Client: The target is an FHA domain-containing protein from a Chloroflexota bacterium: MVRLSECGLPLENAPAFEAPDLAPPKLAVNDRTLQIPLQVELVIGRADPAREWMPDIDLLPFGGTSAAGVSRRHARLVWYGHWQIEDLDSANGTLLDRQRIEPHKPHDLKPGAIIQIGKLYLVYYG

The starting antibody Fv is: VH: QVQLVESGGGLIQPGGSLRLSCAASGFTFSNAHMSWVRQAPGKGLEWVSVIWLEGFTLYADSVKGRFTISRDNSKNTLYLQMNSLRAEDTAVYYCARFSLQALALDYWGQGTLVTVSS VL: QSALTQPPSASGSPGQSVTISCTGTSSDLGAYGGVSWYQQHPGKAPKLMIYEVSKRPSGVPDRFSGSKSGNTASLTVSGLQAEDEADYYCSSSPNSDTAGVFGGGTKLTVL

Backbone model:
């Protein structure tokens, strides 16, 4: 349904300017809890210094290279009173609890969810 | 170098309570996800519980509501509080470290036996 | 959630290869990642042999290998040795619904 030109289609229900309950998602990659900025939208992927690209959650320090199957813009987290994850039509897709999620379609995150991005695993726990 | 040492097992009557401990060394405990796995005599392995770095917990359905996993990072110790024990809880209980990088239990203790019998 | 199904036993002669299967649903095993294998000798704790379907931890001999096709994972032990006689368990990791799942185990006998 949605084409690539509609990539990044705004979540019509996302509370862009009024998010009084907003807290950063609690994520670990490998055995390390991530430091995550306080934002309603967080792009996950790998940095590419040659293109001056930096995602909000950079997996490169954790081995999230192109060879590991991590795209520059792989997935995003969006706050809508709770966190949702959406694959950004990444080269290798995004798995949520072992199931590939449809590109450009938001999915709710539940505490304990395992997110697979390339060869990397993230756990969401609140 | 990684060591996990379980203690607190023993014989208990049905309906009783027991707390298991797991002393951890050889790694930074506060950076580790941890798990309990059990094995009834002559039977296979069963995941019991997982605790994540920040304290979020998951349980097998068979123990949910009766068992509580917890950790004390200042003492490098993992706990399993077992309440309302039943005969089918009889097992060797293993403490294990869960590696998110491997999605697997990469180090195990030697286990402690819990026997629930009249 | 779902049990992982393993044959209860397998056997082989020294120097031969044996393969142990582990079958689950797509929700248990899926198309990507998530399968580990454990070896357990009598009276001992399990030891991780294979993770992420086919990767070996440091210290595990390369005669242990893993693979997956569809909803079936396989552990292959080649160049079979007497010390390989043990129980073998496959497993899928915890997720948002469950603490994790083990297969029923396979007793490997070296003839």

Consultant: Every structure and binding effect discussed here is a computational prediction, not a measurement.

Client: Numbering each chain sequentially, light-chain Asp97 forms a salt bridge with target Lys110. What does D97Y do to binding?

Consultant: Predicted binding is about unchanged, so the template stays. The tyrosine trades that bridge for contact with the target's own Asp97, suggesting the bridge is replaceable.

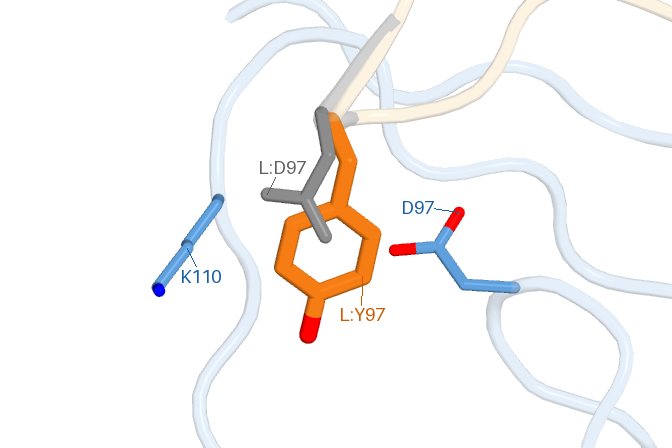
Light-chain D97Y with target Asp97 and Lys110; close-ups show the old side chain gray, the new orange and the target blue. The close-ups each come from a single predicted structure, whose polar contacts are dashed; a bond that most other predictions lack is treated as absent in the text.

Client: Light-chain Gly33 grazes target Gln116 and Tyr121. Is G33L a gain-of-affinity mutation?

Consultant: No, predicted affinity falls. Leucine reaches Gln116, but light-chain Tyr32 loses target Arg100 and heavy-chain Leu53 loses target Arg32. The added bulk may shift the fit.

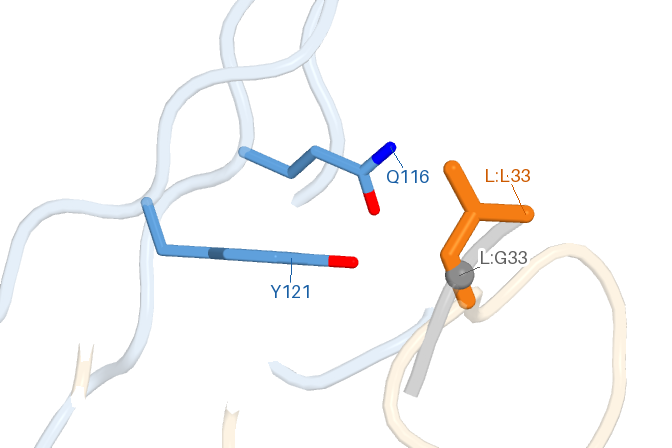
Light-chain G33L with target Gln116 and Tyr121.

Client: Light-chain Tyr32 lies against target Leu95 and Arg100, hydrogen-bonding to the latter. Does Y32D weaken the interaction?

Consultant: No, the modelled interaction tightens, and this becomes the template. Aspartate contacts target Arg98, and light-chain Ala31 gains a backbone hydrogen bond to that arginine. A small acid probably suits this positively charged loop.

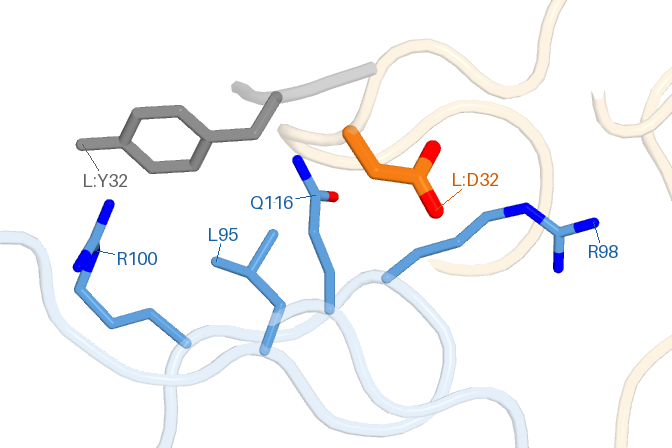
Light-chain Y32D with target Leu95, Arg98 and Arg100.

Client: Heavy-chain Glu54 hydrogen-bonds to target Thr33 and touches Tyr125, while heavy-chain Gln101 touches target Asn30. Might E54R with Q101N make a weaker binder?

Consultant: Yes, far weaker by prediction, with no reliable placement on the target. Either the charge reversal or the shortened amide could be responsible.

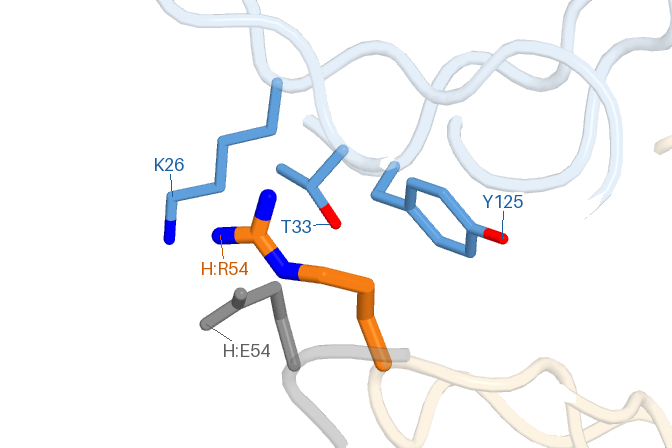
Heavy-chain E54R with target Thr33 and Tyr125.

Client: Light-chain Asp32 contacts target Arg98, and light-chain Asn95 contacts target Asp97. What follows from D32Y with N95D?

Consultant: Binding is expected to weaken. The new Asp95 keeps its contact and forms a salt bridge with Arg98, while the restored tyrosine only brushes the target. Undoing the earlier gain probably contributes, though the mutations come together.

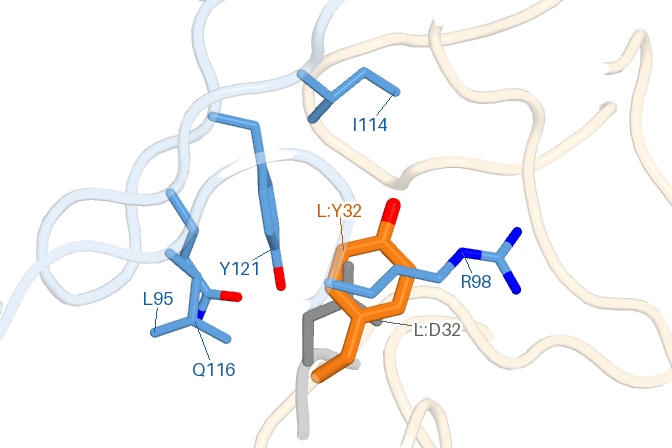
Light-chain D32Y with target Leu95, Arg98, Gln116 and Tyr121.

Client: Heavy-chain Asn31 touches target Asp31, and heavy-chain Leu103 touches target Tyr121. Do N31Y and L103P together raise affinity?

Consultant: No, computed affinity drops sharply. Proline still meets Tyr121, but the new tyrosine hardly reaches Asp31, and heavy-chain Leu100 loses target Val29. Proline may distort its loop, although neither mutation is isolated.

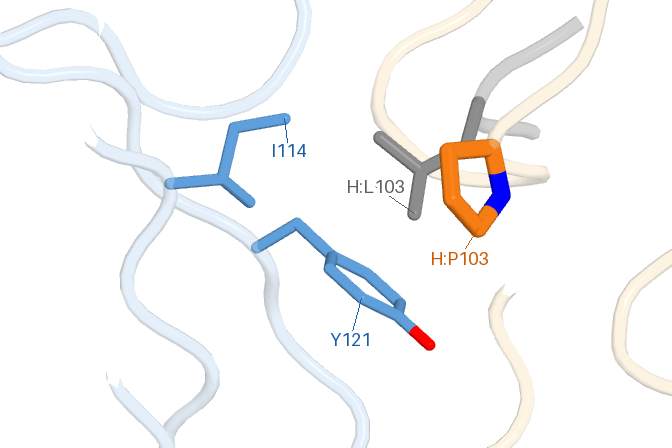
Heavy-chain L103P with target Ile114 and Tyr121.

Client: Does L103Y alone, replacing that heavy-chain leucine against target Tyr121, weaken the interaction?

Consultant: Yes, in the prediction. Tyrosine touches both target Ile114 and Tyr121, while light-chain Asp32 leaves target Arg98 for a salt bridge with Arg100. These contacts don't clearly explain the loss.

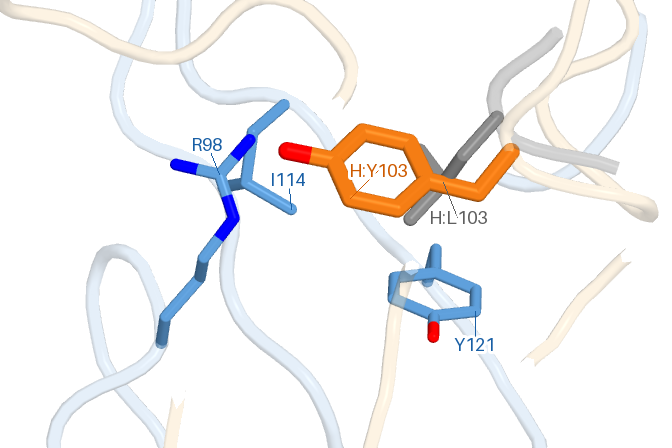
Heavy-chain L103Y with target Arg98, Ile114 and Tyr121.

Client: Light-chain Gly33 sits just by target Gln116 and Tyr121, and light-chain Ser93 hydrogen-bonds to target Arg98 through backbone and side chain. Would G33Y with S93R give a weaker binder?

Consultant: Yes, a much weaker predicted binder, with no dependable complex. Bulk at 33 may again be unwelcome, and the new arginine could repel Arg98.

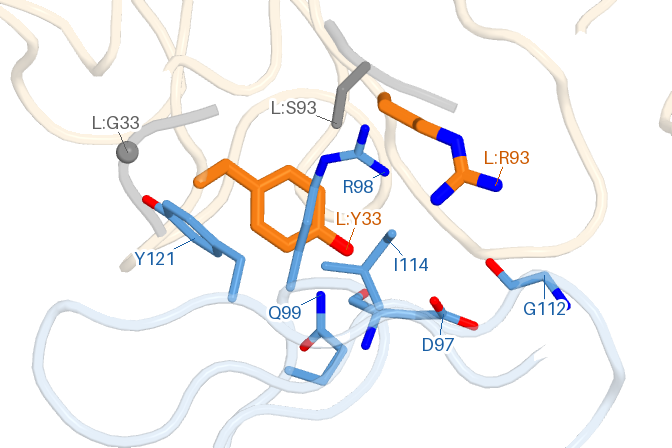
Light-chain G33Y and S93R, laid onto the template's pose, with target Arg98 and Tyr121.

Client: Heavy-chain Leu100 nestles against target Val29, Asn30, Tyr121, Leu122 and Val123. What happens with L100K plus S93D, which replaces the light-chain serine bonded to target Arg98?

Consultant: Predicted binding becomes far weaker, and the docking is uncertain. Burying lysine in a largely hydrophobic patch is plausibly costly, but S93D could contribute too.

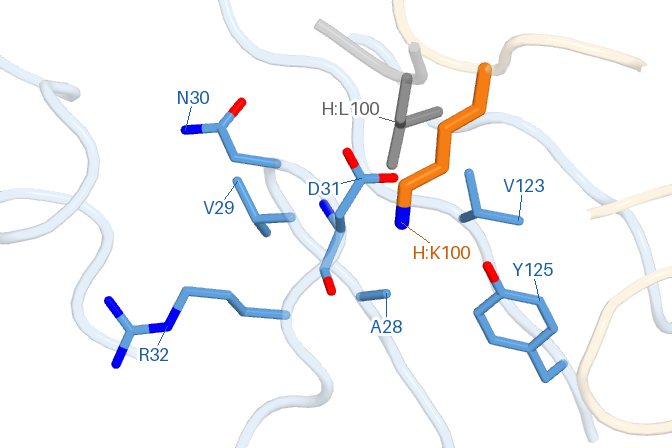
Heavy-chain L100K with target Val29, Asn30 and Val123.

Client: Heavy-chain Glu54 meets target Thr33 and Tyr125. Light-chain Ser96 hydrogen-bonds to target Asp97 and, backbone to backbone, Gly112, also touching Lys110 and Ala113. Does E54N with S96L improve affinity?

Consultant: No, expected affinity falls steeply, and no convincing arrangement emerges. Leucine lacks serine's hydroxyl and may crowd the site, though removing the acid could also matter.

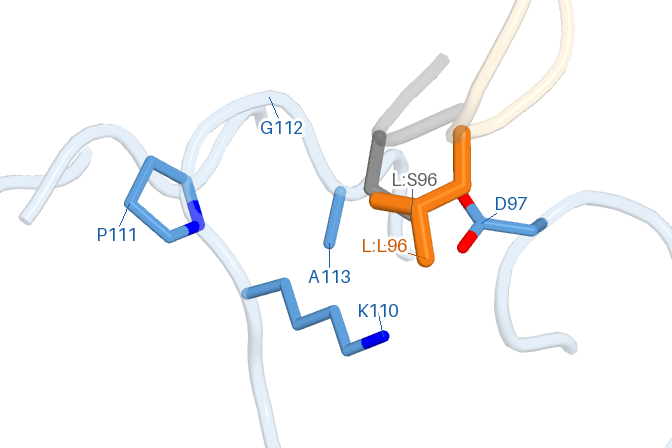
Light-chain S96L with target Asp97, Lys110, Gly112 and Ala113.

Client: Heavy-chain Leu100 covers the target patch around Val29 and Val123, and heavy-chain Leu103 meets target Tyr121. Do L100Y and L103S together loosen the interaction?

Consultant: Yes, severely in the prediction, leaving the binding geometry unresolved. Tyrosine may be too large for the first site, or serine too small and polar for the second.

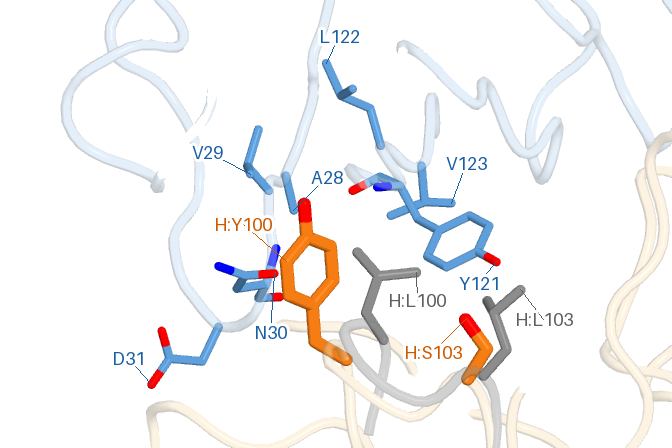
Heavy-chain L100Y and L103S, laid onto the template's pose, with target Val29, Tyr121 and Val123.

Client: Could you tell me whether heavy-chain L100M alone, on that same patch, makes a weaker binder?

Consultant: Yes, a weaker one as modelled. Methionine keeps target Asn30, Tyr121 and Val123 but loses Val29 and Leu122, and light-chain Ser96 loses its bond to target Gly112. Leucine's branched shape seems to matter, beyond hydrophobicity.

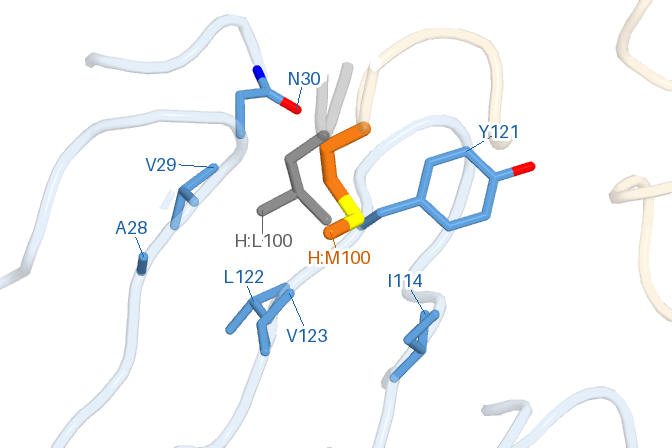
Heavy-chain L100M with target Val29, Tyr121, Leu122 and Val123.

Client: Heavy-chain Leu53 rests on target Asp31 and Arg32, and light-chain Ser96 engages target Asp97, Lys110, Gly112 and Ala113. What is the consequence of L53Q with S96G?

Consultant: Computed binding becomes much weaker. Glutamine hydrogen-bonds to Asp31's backbone but loses Arg32, and glycine holds only a backbone bond to Asp97. Heavy-chain Leu100 also loses target Val29 and Leu122. Either mutation might unsettle the fit.

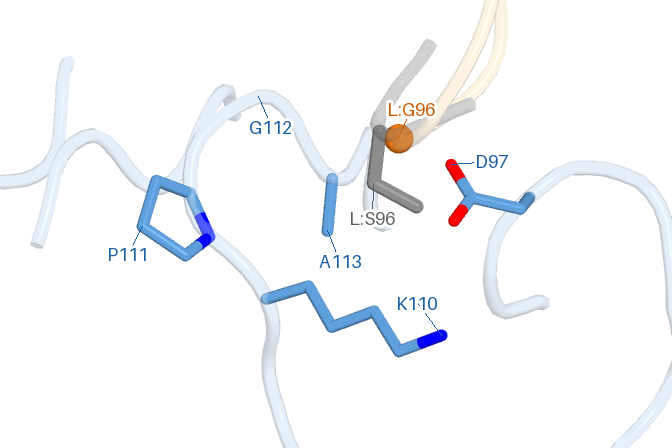
Light-chain S96G with target Asp97, Lys110, Gly112 and Ala113.

Client: Heavy-chain Trp52 lies against target Ile114, Val123 and Tyr125. Is W52Y a gain-of-affinity mutation?

Consultant: Yes, predicted affinity improves, making this the template. Tyrosine keeps Val123 and Tyr125 and gives up Ile114. The smaller ring may fit more comfortably, though contacts alone don't explain the gain.

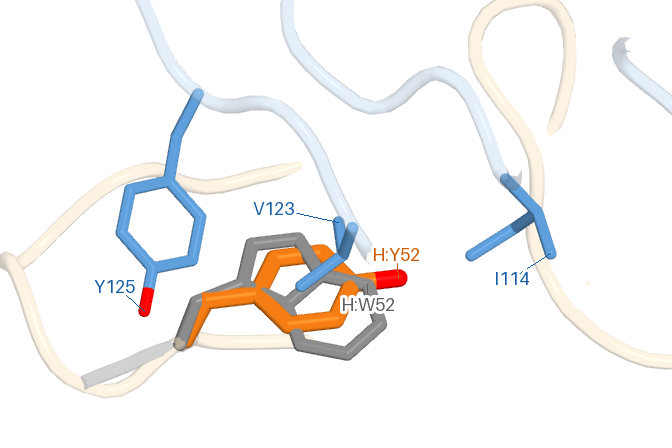
Heavy-chain W52Y with target Ile114, Val123 and Tyr125.

Client: Neither heavy-chain Thr57 nor light-chain Gly34 steadily touches the target. Does T57A with G34P weaken the interaction?

Consultant: No, it is predicted to tighten, and both mutations join the template. Proline meets target Tyr121, while alanine makes no steady contact. Light-chain Asp32 gains a salt bridge with target Arg100, although light-chain Ala31 and the side chain of light-chain Ser93 lose their bonds to target Arg98. Proline may add packing and stiffen its loop, but the credit can't be divided.

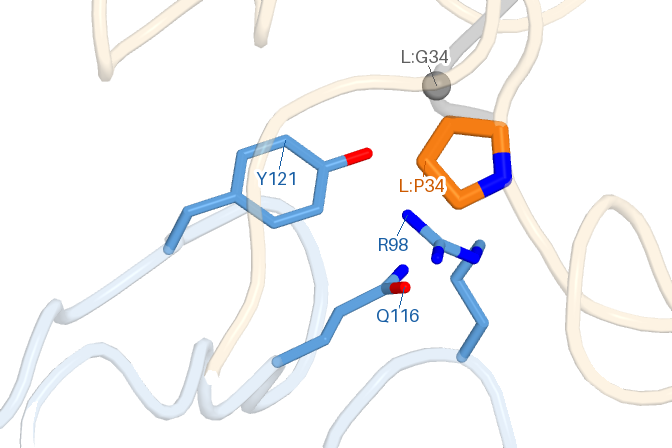
Light-chain G34P with target Arg98, Gln116 and Tyr121.

Client: Light-chain Ser93 now bonds to target Arg98 only through its backbone. I wonder whether S93G makes a weaker binder.

Consultant: Not weaker, just about equivalent in the prediction, so the template stays. Glycine preserves the backbone bond, which probably makes the hydroxyl dispensable here.

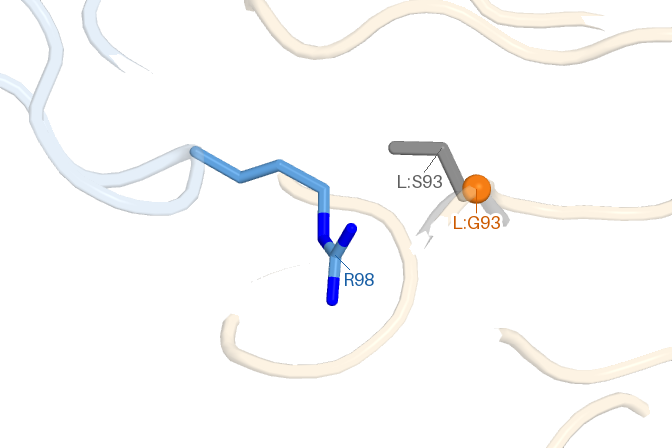
Light-chain S93G with target Arg98.

Client: Which design comes out best?

Consultant: The one carrying heavy-chain W52Y and T57A with light-chain Y32D and G34P. It is predicted to bind far better than the start, with a confidently modelled interface: VH: QVQLVESGGGLIQPGGSLRLSCAASGFTFSNAHMSWVRQAPGKGLEWVSVIYLEGFALYADSVKGRFTISRDNSKNTLYLQMNSLRAEDTAVYYCARFSLQALALDYWGQGTLVTVSS VL: QSALTQPPSASGSPGQSVTISCTGTSSDLGADGPVSWYQQHPGKAPKLMIYEVSKRPSGVPDRFSGSKSGNTASLTVSGLQAEDEADYYCSSSPNSDTAGVFGGGTKLTVL

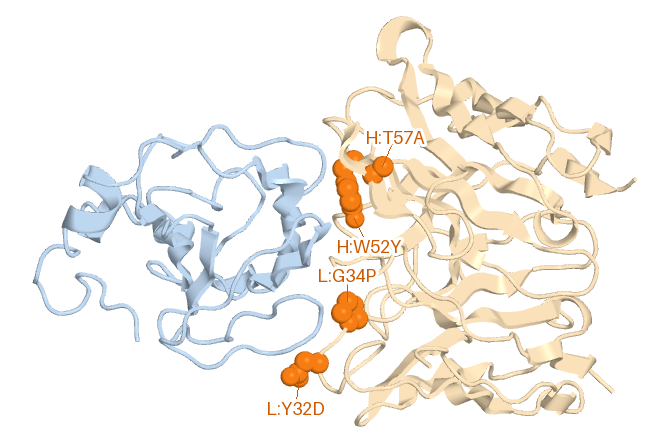
The final complex, target pale blue and binder pale orange, with side chains differing from the start as orange spheres.

Client: What does this target want from a binder?

Consultant: The predictions favor hydrophobic cover of its strands around Val29, Ile114, Tyr121, Val123 and Tyr125. In the heavy chain, that means leucines at 100 and 103, tyrosine over tryptophan at 52, and retaining Phe56. Light-chain Pro34 adds contact with Tyr121, though its benefit appears only alongside T57A.

At the target's Asp97-to-Arg100 loop, they favor small polar partners from the light chain: aspartate at 32, serine at 96, and backbone hydrogen bonds to Arg98, including one from position 93. Light-chain 97 tolerates tyrosine, and 93 tolerates glycine in the final template.

They disfavor bulk at light-chain 33, methionine at heavy-chain 100 and tyrosine at heavy-chain 103. Replacing heavy-chain Leu53, Glu54 or light-chain Ser96, or putting charge at heavy-chain 100 or light-chain 93, also looks risky, though that evidence comes only from paired mutations.